Q: The target is a bacterial VRR-NUC domain-containing protein.

Target sequence: MRTSLARRRNVTPIEHDEQVMLIRWTRLATVAHPELDLLYAIPNGGERNKIIAAKLKAEGVRKGVPDLHLPVPRAGYCGLYVEMKRRKGGVVSEEQRVWIARLAEQGHRVEVCKGWEQARDVIVSYLAAA

Starting minibinder: NRDAYALPGYMELARPTLAPFFASISPEEKKHALATLYNRDLITKRDVREEARRLGVSAAEVLAIEEPDDEVMQRLEDHVDRLR

Predicted complex (target, then binder):
Amino acid sequence: MRTSLARRRNVTPIEHDEQVMLIRWTRLATVAHPELDLLYAIPNGGERNKIIAAKLKAEGVRKGVPDLHLPVPRAGYCGLYVEMKRRKGGVVSEEQRVWIARLAEQGHRVEVCKGWEQARDVIVSYLAAA
Amino acid sequence: NRDAYALPGYMELARPTLAPFFASISPEEKKHALATLYNRDLITKRDVREEARRLGVSAAEVLAIEEPDDEVMQRLEDHVDRLR
């Protein structure tokens, strides 16, 4: 029902909008799941200014790393990473595939989520796991 | 169905944190704040009915709000953030 706002305006939210909606959800959900206070966004590229991009790379920003990290162990996983995609046409890049595989090899759960509702469902399921 | 996605027990856990916010705003703003919780799938229709009764506002009017007022949503979020 709330997502009808975006549909009513006949606009498909871009990936940034989906991530913002998820973060707004976490701000309220933290009351019930305090662990969500540890959810944070990972800088992972996208800077178009070449001088700024070079500075970020020198500081350790890595292309292809997932968008969000929840460093809360559950069900034998070290933590959860979430890659945010828009609801339609989102593509997992080669760099993203490499990061996903390597993080999974190290015992993290990694999920690609199309839209904020999928990411919410993944996070809720993850936190409920023993 | 929005109830299928609600966080179990959210309203019971959140009420102490949210009660000061709800006490500080007008009846119209209470409806928008409660609608925000419902539209984000944090609470069920049953929760809306129970909390609307406690707050003295119409549950039917809360459930009819498709687009809660953004200023109310932001103030609710800021209230929670100050307590994190």

A: All structures and outcomes here are computed predictions, untested by experiment.

Q: Does R40F in the binder help or hurt?

A: It is predicted to help greatly, and this design becomes the parent. Arg40, in the binder's second helix, lies against target Arg24, Trp25 and Leu28, putting like charges close together. Phe40 gives up a hydrogen bond to the Arg24 backbone but keeps those neighbours and adds target Leu5, Met21 and Trp116. The gain probably comes from filling a largely hydrophobic patch while removing the repulsion.

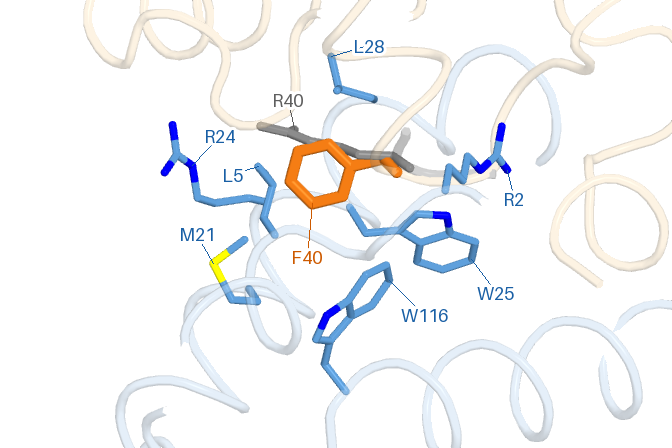
R40F, with the old side chain gray, the new one orange, and target residues including Met21, Arg24, Trp25 and Trp116 blue. Each close-up shows one of several predicted models, with close polar atoms joined by dashes; the text follows the consensus of the predictions, so the two can differ.

Q: Is T36I+M73F predicted to improve on the parent?

A: No, it is roughly equal, so the parent stays. Binder position 36 only grazes target Leu28 either way. Phe73, in the fifth helix, settles against target Arg24 and Leu28, but binder Phe40 loses those same contacts, suggesting an even trade.

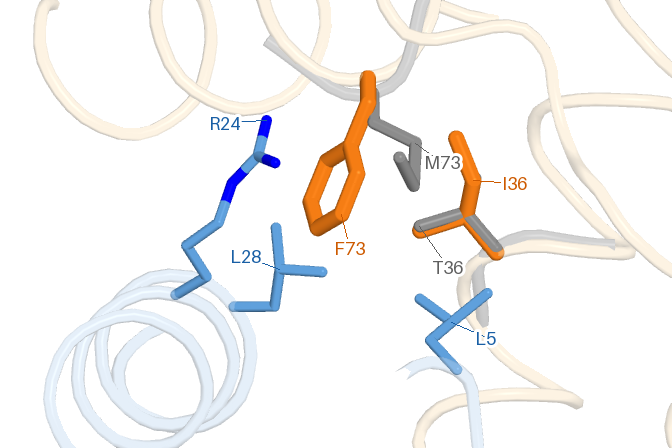
T36I+M73F beside target Leu5, Arg24 and Leu28.

Q: What should A14W+D81Y do to complex formation?

A: It is predicted to be strongly disfavoured. Binder Trp14 touches target Val31, as alanine does. Tyr81 exchanges a salt bridge with target Arg27 for contact with Thr30 and a hydrogen bond to Asp37. Binder Leu7 and Tyr10 also lose packing against target Trp25 and Leu28, respectively. Either mutation could be responsible.

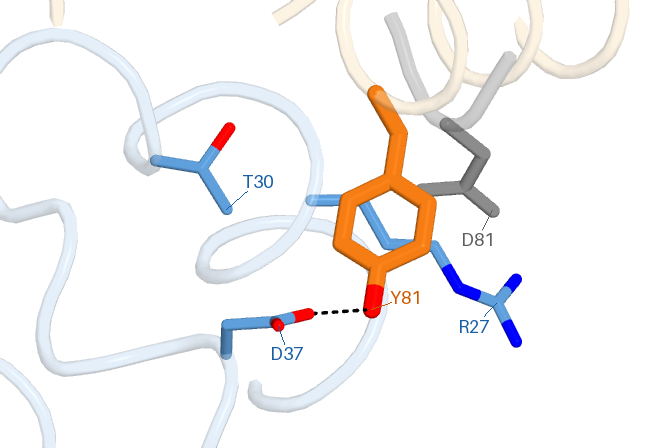
D81Y with target Arg27, Thr30 and Asp37.

Q: Does Y5H+D41K+I43W help or hurt?

A: It hurts, according to the prediction. All three sit in binder loops. Tyr5 rests against target Arg120 and Asp121, whereas His5 hardly reaches Arg120. Lys41 replaces a salt bridge to that arginine with a positive neighbour, and position 43 stays off the target. Lost packing and like charges may both contribute.

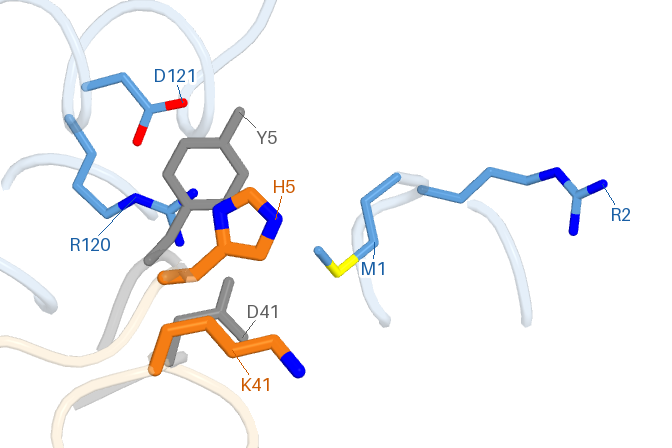
Y5H+D41K near target Arg120 and Asp121.

Q: Is Y38F+L42P expected to be an improvement?

A: No, a large step backward, and the binder cannot be placed reliably. In the parent, Tyr38 makes no lasting target contact, while the loop residue Leu42 nestles against target Trp25, Leu28 and Ala29. Proline plausibly removes that packing and distorts the loop, though its effect is not isolated.

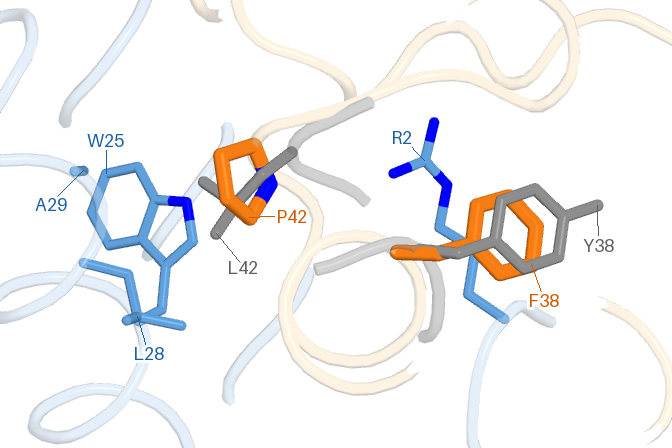
Y38F+L42P with target Trp25, Leu28 and Ala29.

Q: Predict the effect of L13W+E66H+D70W on complex formation.

A: It is predicted to be heavily disfavoured. Binder Trp13 keeps leucine's contact with target Ala32, and His66 loses only a glancing touch on target Leu5. Trp70 still meets target Arg24 but cannot form aspartate's salt bridge. That is the clearest loss, although the added bulk may also matter.

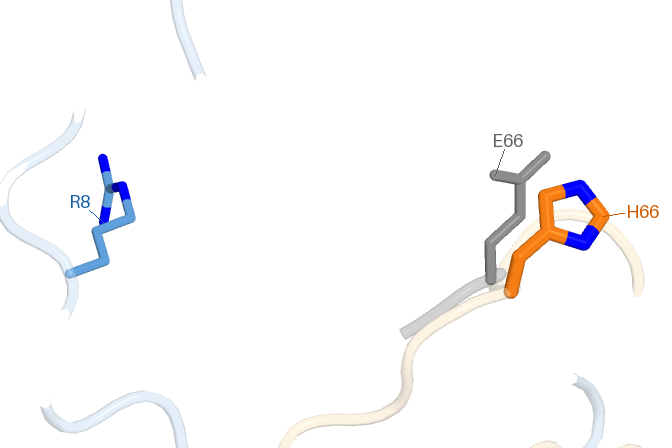
E66H with target Arg8.

Q: Does I43E+Q74D+D78Q help or hurt?

A: It is predicted to hurt. Binder position 43 remains out of contact and position 74 marginal. Gln78 gives up the salt bridge to target Arg27, and binder Asp70 loses its bridge to target Arg24. Adding acids elsewhere apparently does not replace well-placed ones on the fifth helix.

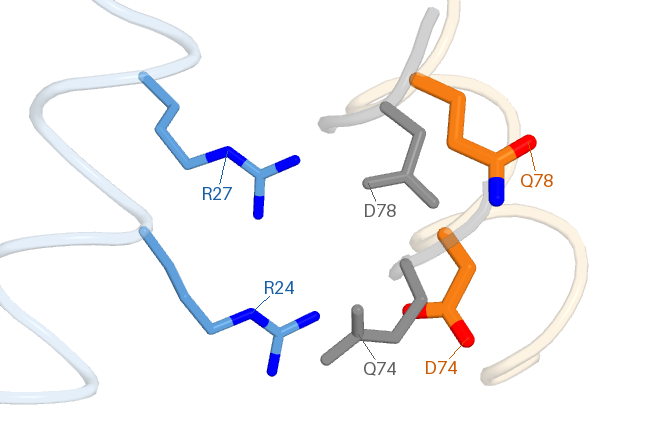
Q74D+D78Q beside target Arg24 and Arg27.

Q: Is L13W+I43A+M73Y predicted to beat the parent?

A: No, it falls far behind, and the binder docks differently. Leu13, in the first helix, touches target Ala32, whereas Trp13 lies against target Asp17, Glu18, Met21 and Trp116. Neither Ala43 nor Tyr73 holds a target contact. The tryptophan's new partners seem not to compensate for leaving the original arrangement.

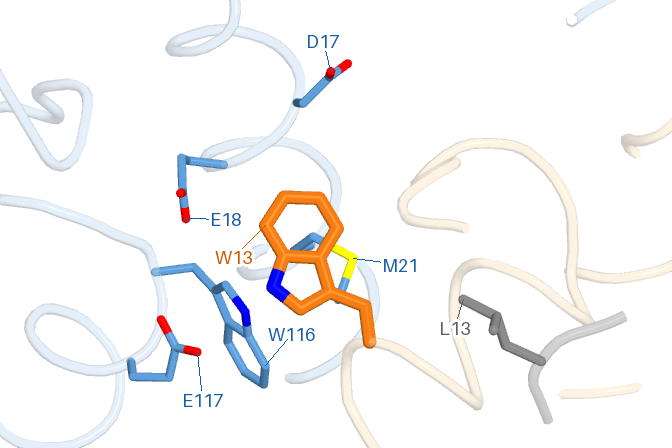
L13W near target Asp17, Glu18, Met21 and Trp116, with the old binder laid onto the new pose.

Q: How should F40Y affect complex formation?

A: It is predicted to be disfavoured. Binder Tyr40 keeps most of phenylalanine's neighbours but loses target Met21. The only addition is a hydroxyl, so this patch appears to prefer a ring with a nonpolar tip.

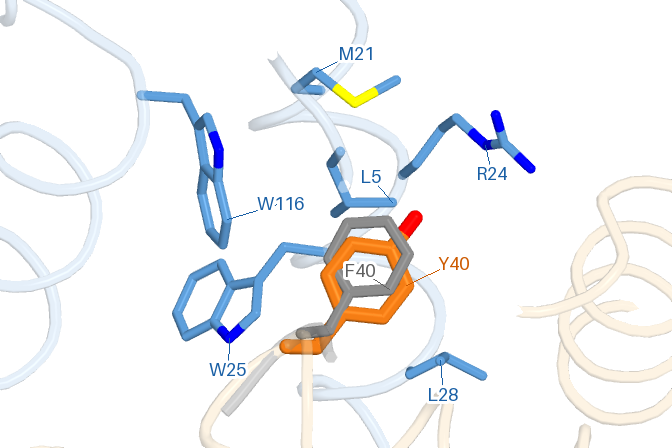
F40Y among target Met21, Arg24, Trp25, Leu28 and Trp116.

Q: Does L7I+Y38N+D70E help or hurt?

A: It helps in the prediction, and all three mutations enter the parent. In the binder's opening loop, Ile7 keeps target Ala29 and His33, trading Trp25 and Val124 for Ala32. Glu70 preserves the salt bridge to target Arg24, position 38 stays off the interface, and binder Thr17 gains contact with target Val31. These modest shifts do not clearly explain the gain.

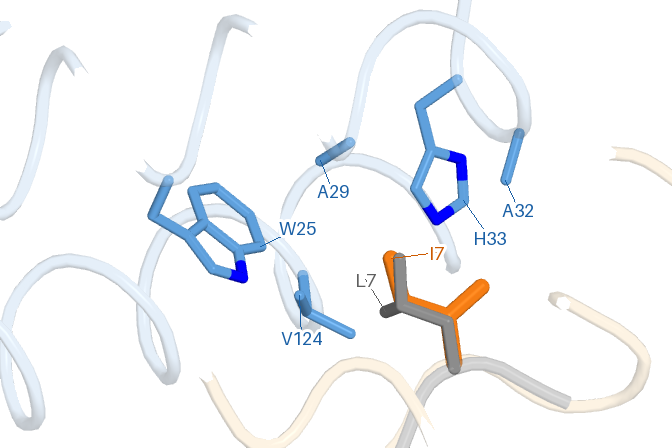
L7I with target Trp25, Ala29, Ala32, His33 and Val124.

Q: Is S24R+F40A+M73F expected to improve on this parent?

A: No, it is a major step backward, with no dependable docking arrangement. In the parent, binder Ser24 has no stable target contact, Met73 touches target Leu5, and Phe40 fits among target Met21, Arg24, Trp25, Leu28 and Trp116. Alanine cannot fill that space, making F40A the likeliest cause.

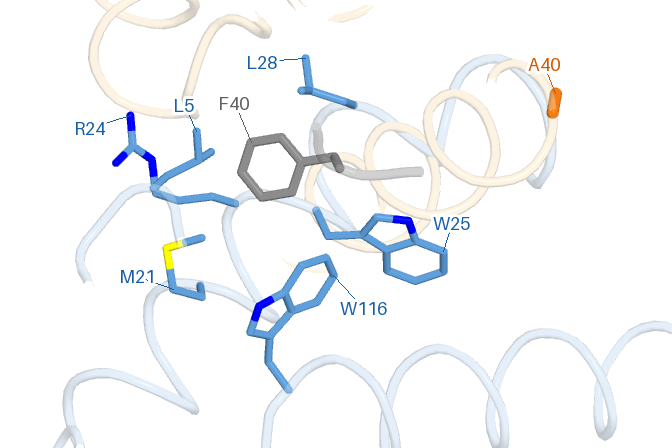
F40A laid onto the earlier design's pose, with target Met21, Trp25, Leu28 and Trp116.

Q: What is the prediction for complex formation with T36V+M73D?

A: It is disfavoured. Binder Val36, like threonine, only skims the target. Asp73 trades methionine's contact with target Leu5 for a salt bridge to target Arg24, but binder Glu70 loses its own bridge there. The acids may be competing for one partner.

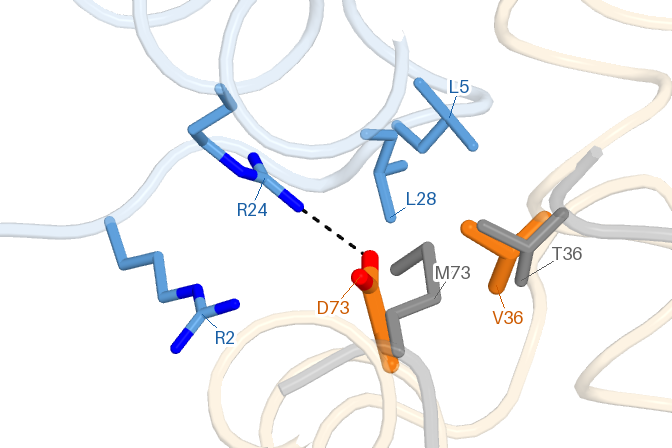
T36V+M73D near target Leu5, Arg24 and Leu28.

Q: Does Y5H+Y10V+D81M help or hurt?

A: It is expected to hurt. Tyr10, in the binder's first helix, covers target Leu28, Val31 and Ala32 and hydrogen-bonds to the Leu28 backbone; the shorter valine merely brushes Ala32. Met81 stays against target Arg27 without the salt bridge. His5 gains a hydrogen bond to target Asp121, apparently too little to offset these losses.

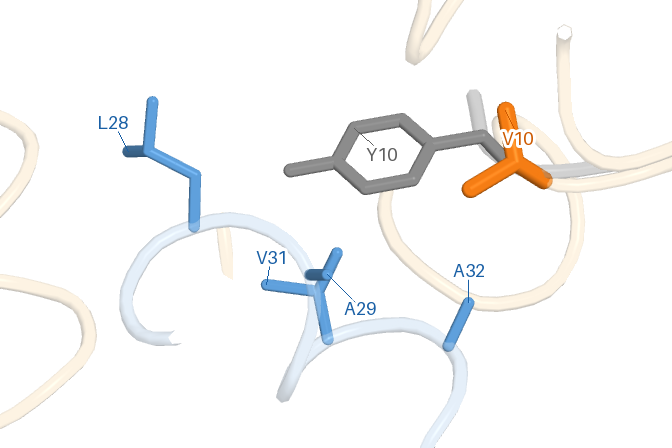
Y10V with target Leu28, Ala29, Val31 and Ala32.

Q: Is E66D predicted to be an improvement?

A: No, about equal, and it is not kept. Binder Glu66 sits in a loop, scarcely reaching target Met1 and Leu5, and the shorter aspartate makes no lasting contact. There seems to be little to lose here.

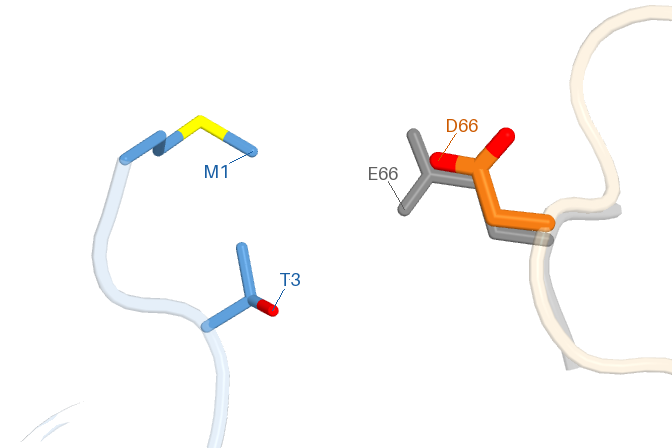
E66D with target Met1 and Thr3.

Q: Predict what L37V+D41E+L42A does to complex formation.

A: It is predicted to be strongly disfavoured. Binder Ala42 loses leucine's packing against target Trp25, Leu28 and Ala29. Glu41 leaves target Arg120 to hydrogen-bond with Trp25 and the Ala29 backbone, while Val37 loses a faint touch on Leu28. As with the proline design, removing Leu42 is a likely but unproven cause.

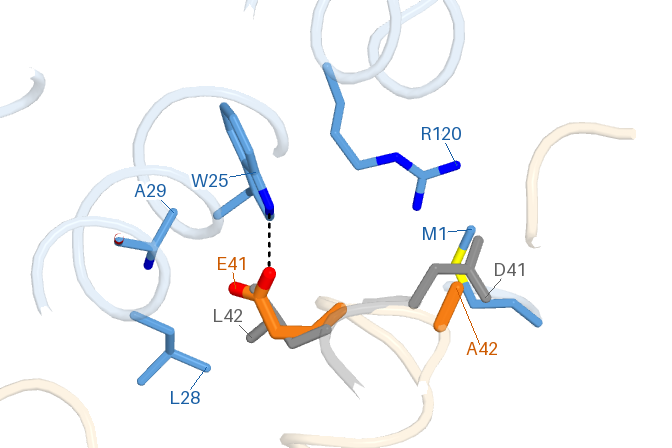
D41E+L42A with target Trp25, Leu28, Ala29 and Arg120.

Q: Does T17P+D41G help or hurt?

A: It is predicted to help, and both mutations join the parent. Binder Pro17 loses threonine's contact with target Val31, and Gly41 gives up the salt bridge to target Arg120. That arginine now hydrogen-bonds to the backbone of binder Phe40, and binder Val80 gains contact with target Leu28. Glycine may let the loop settle more favourably, but proline could also contribute.

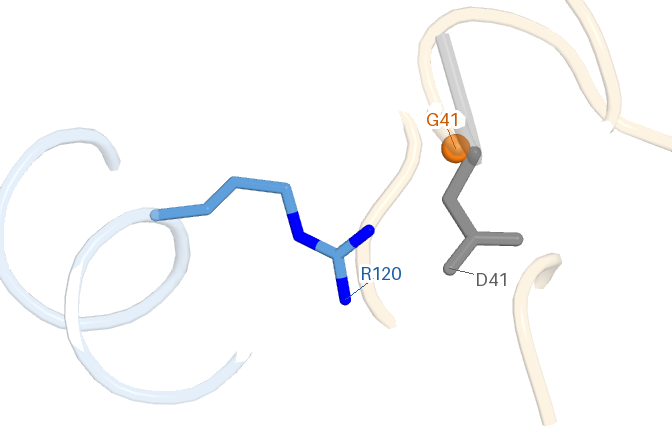
D41G beside target Arg120.

Q: Is N38Y predicted to improve on the parent?

A: No, it is roughly level, so Asn38 stays. Neither residue at this second-helix position holds a target contact. This suggests that the earlier gain from L7I+Y38N+D70E owes little to Y38N.

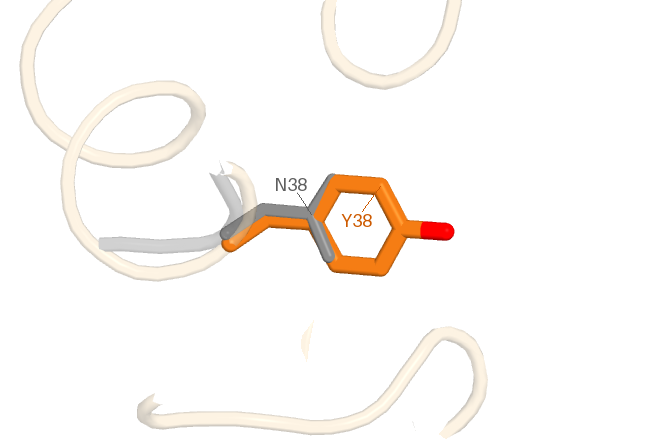
N38Y, with no target residue close enough to be drawn.

Q: Which design comes out best overall?

A: The one carrying L7I+T17P+Y38N+R40F+D41G+D70E. It is predicted to be far better than the start, with a confidently modelled interface.

Its sequence: NRDAYAIPGYMELARPPLAPFFASISPEEKKHALATLNNFGLITKRDVREEARRLGVSAAEVLAIEEPDEEVMQRLEDHVDRLR

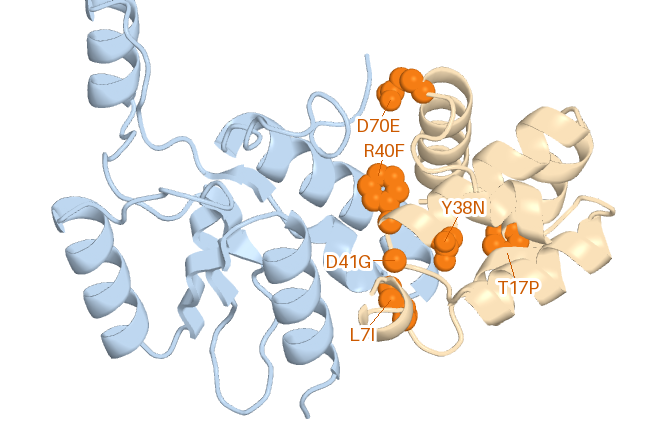
The whole final complex, with the target pale blue, the binder pale orange and the side chains that differ from the start as orange spheres.

Q: What does this target want from a binder?

A: The predictions favour hydrophobic cover along the target helix running from Met21 to Ala32. The clearest preference is phenylalanine at binder position 40, which also reaches target Trp116 and outperforms both arginine and tyrosine. Beside it, binder Leu42 covers target Trp25, Leu28 and Ala29, while binder Tyr10 supplies a ring and a hydrogen bond to the target backbone. Binder Ile7, Leu13, Leu76 and Val80 complete the nonpolar surface.

They also favour acids along the binder's fifth helix, where Glu70, Glu77, Asp78 and Asp81 pair with target Arg24 and Arg27. The salt bridge from position 41 appears dispensable, since glycine does well there alongside Pro17. Positions 38 and 66 tolerate the single mutations tried.

The predictions argue against shrinking binder Phe40, Leu42 or Tyr10, putting proline at 42, removing those acids, or placing tryptophan at 13 or 14. Those warnings come from combined mutations, so they are less certain than the preference for phenylalanine over arginine or tyrosine at position 40.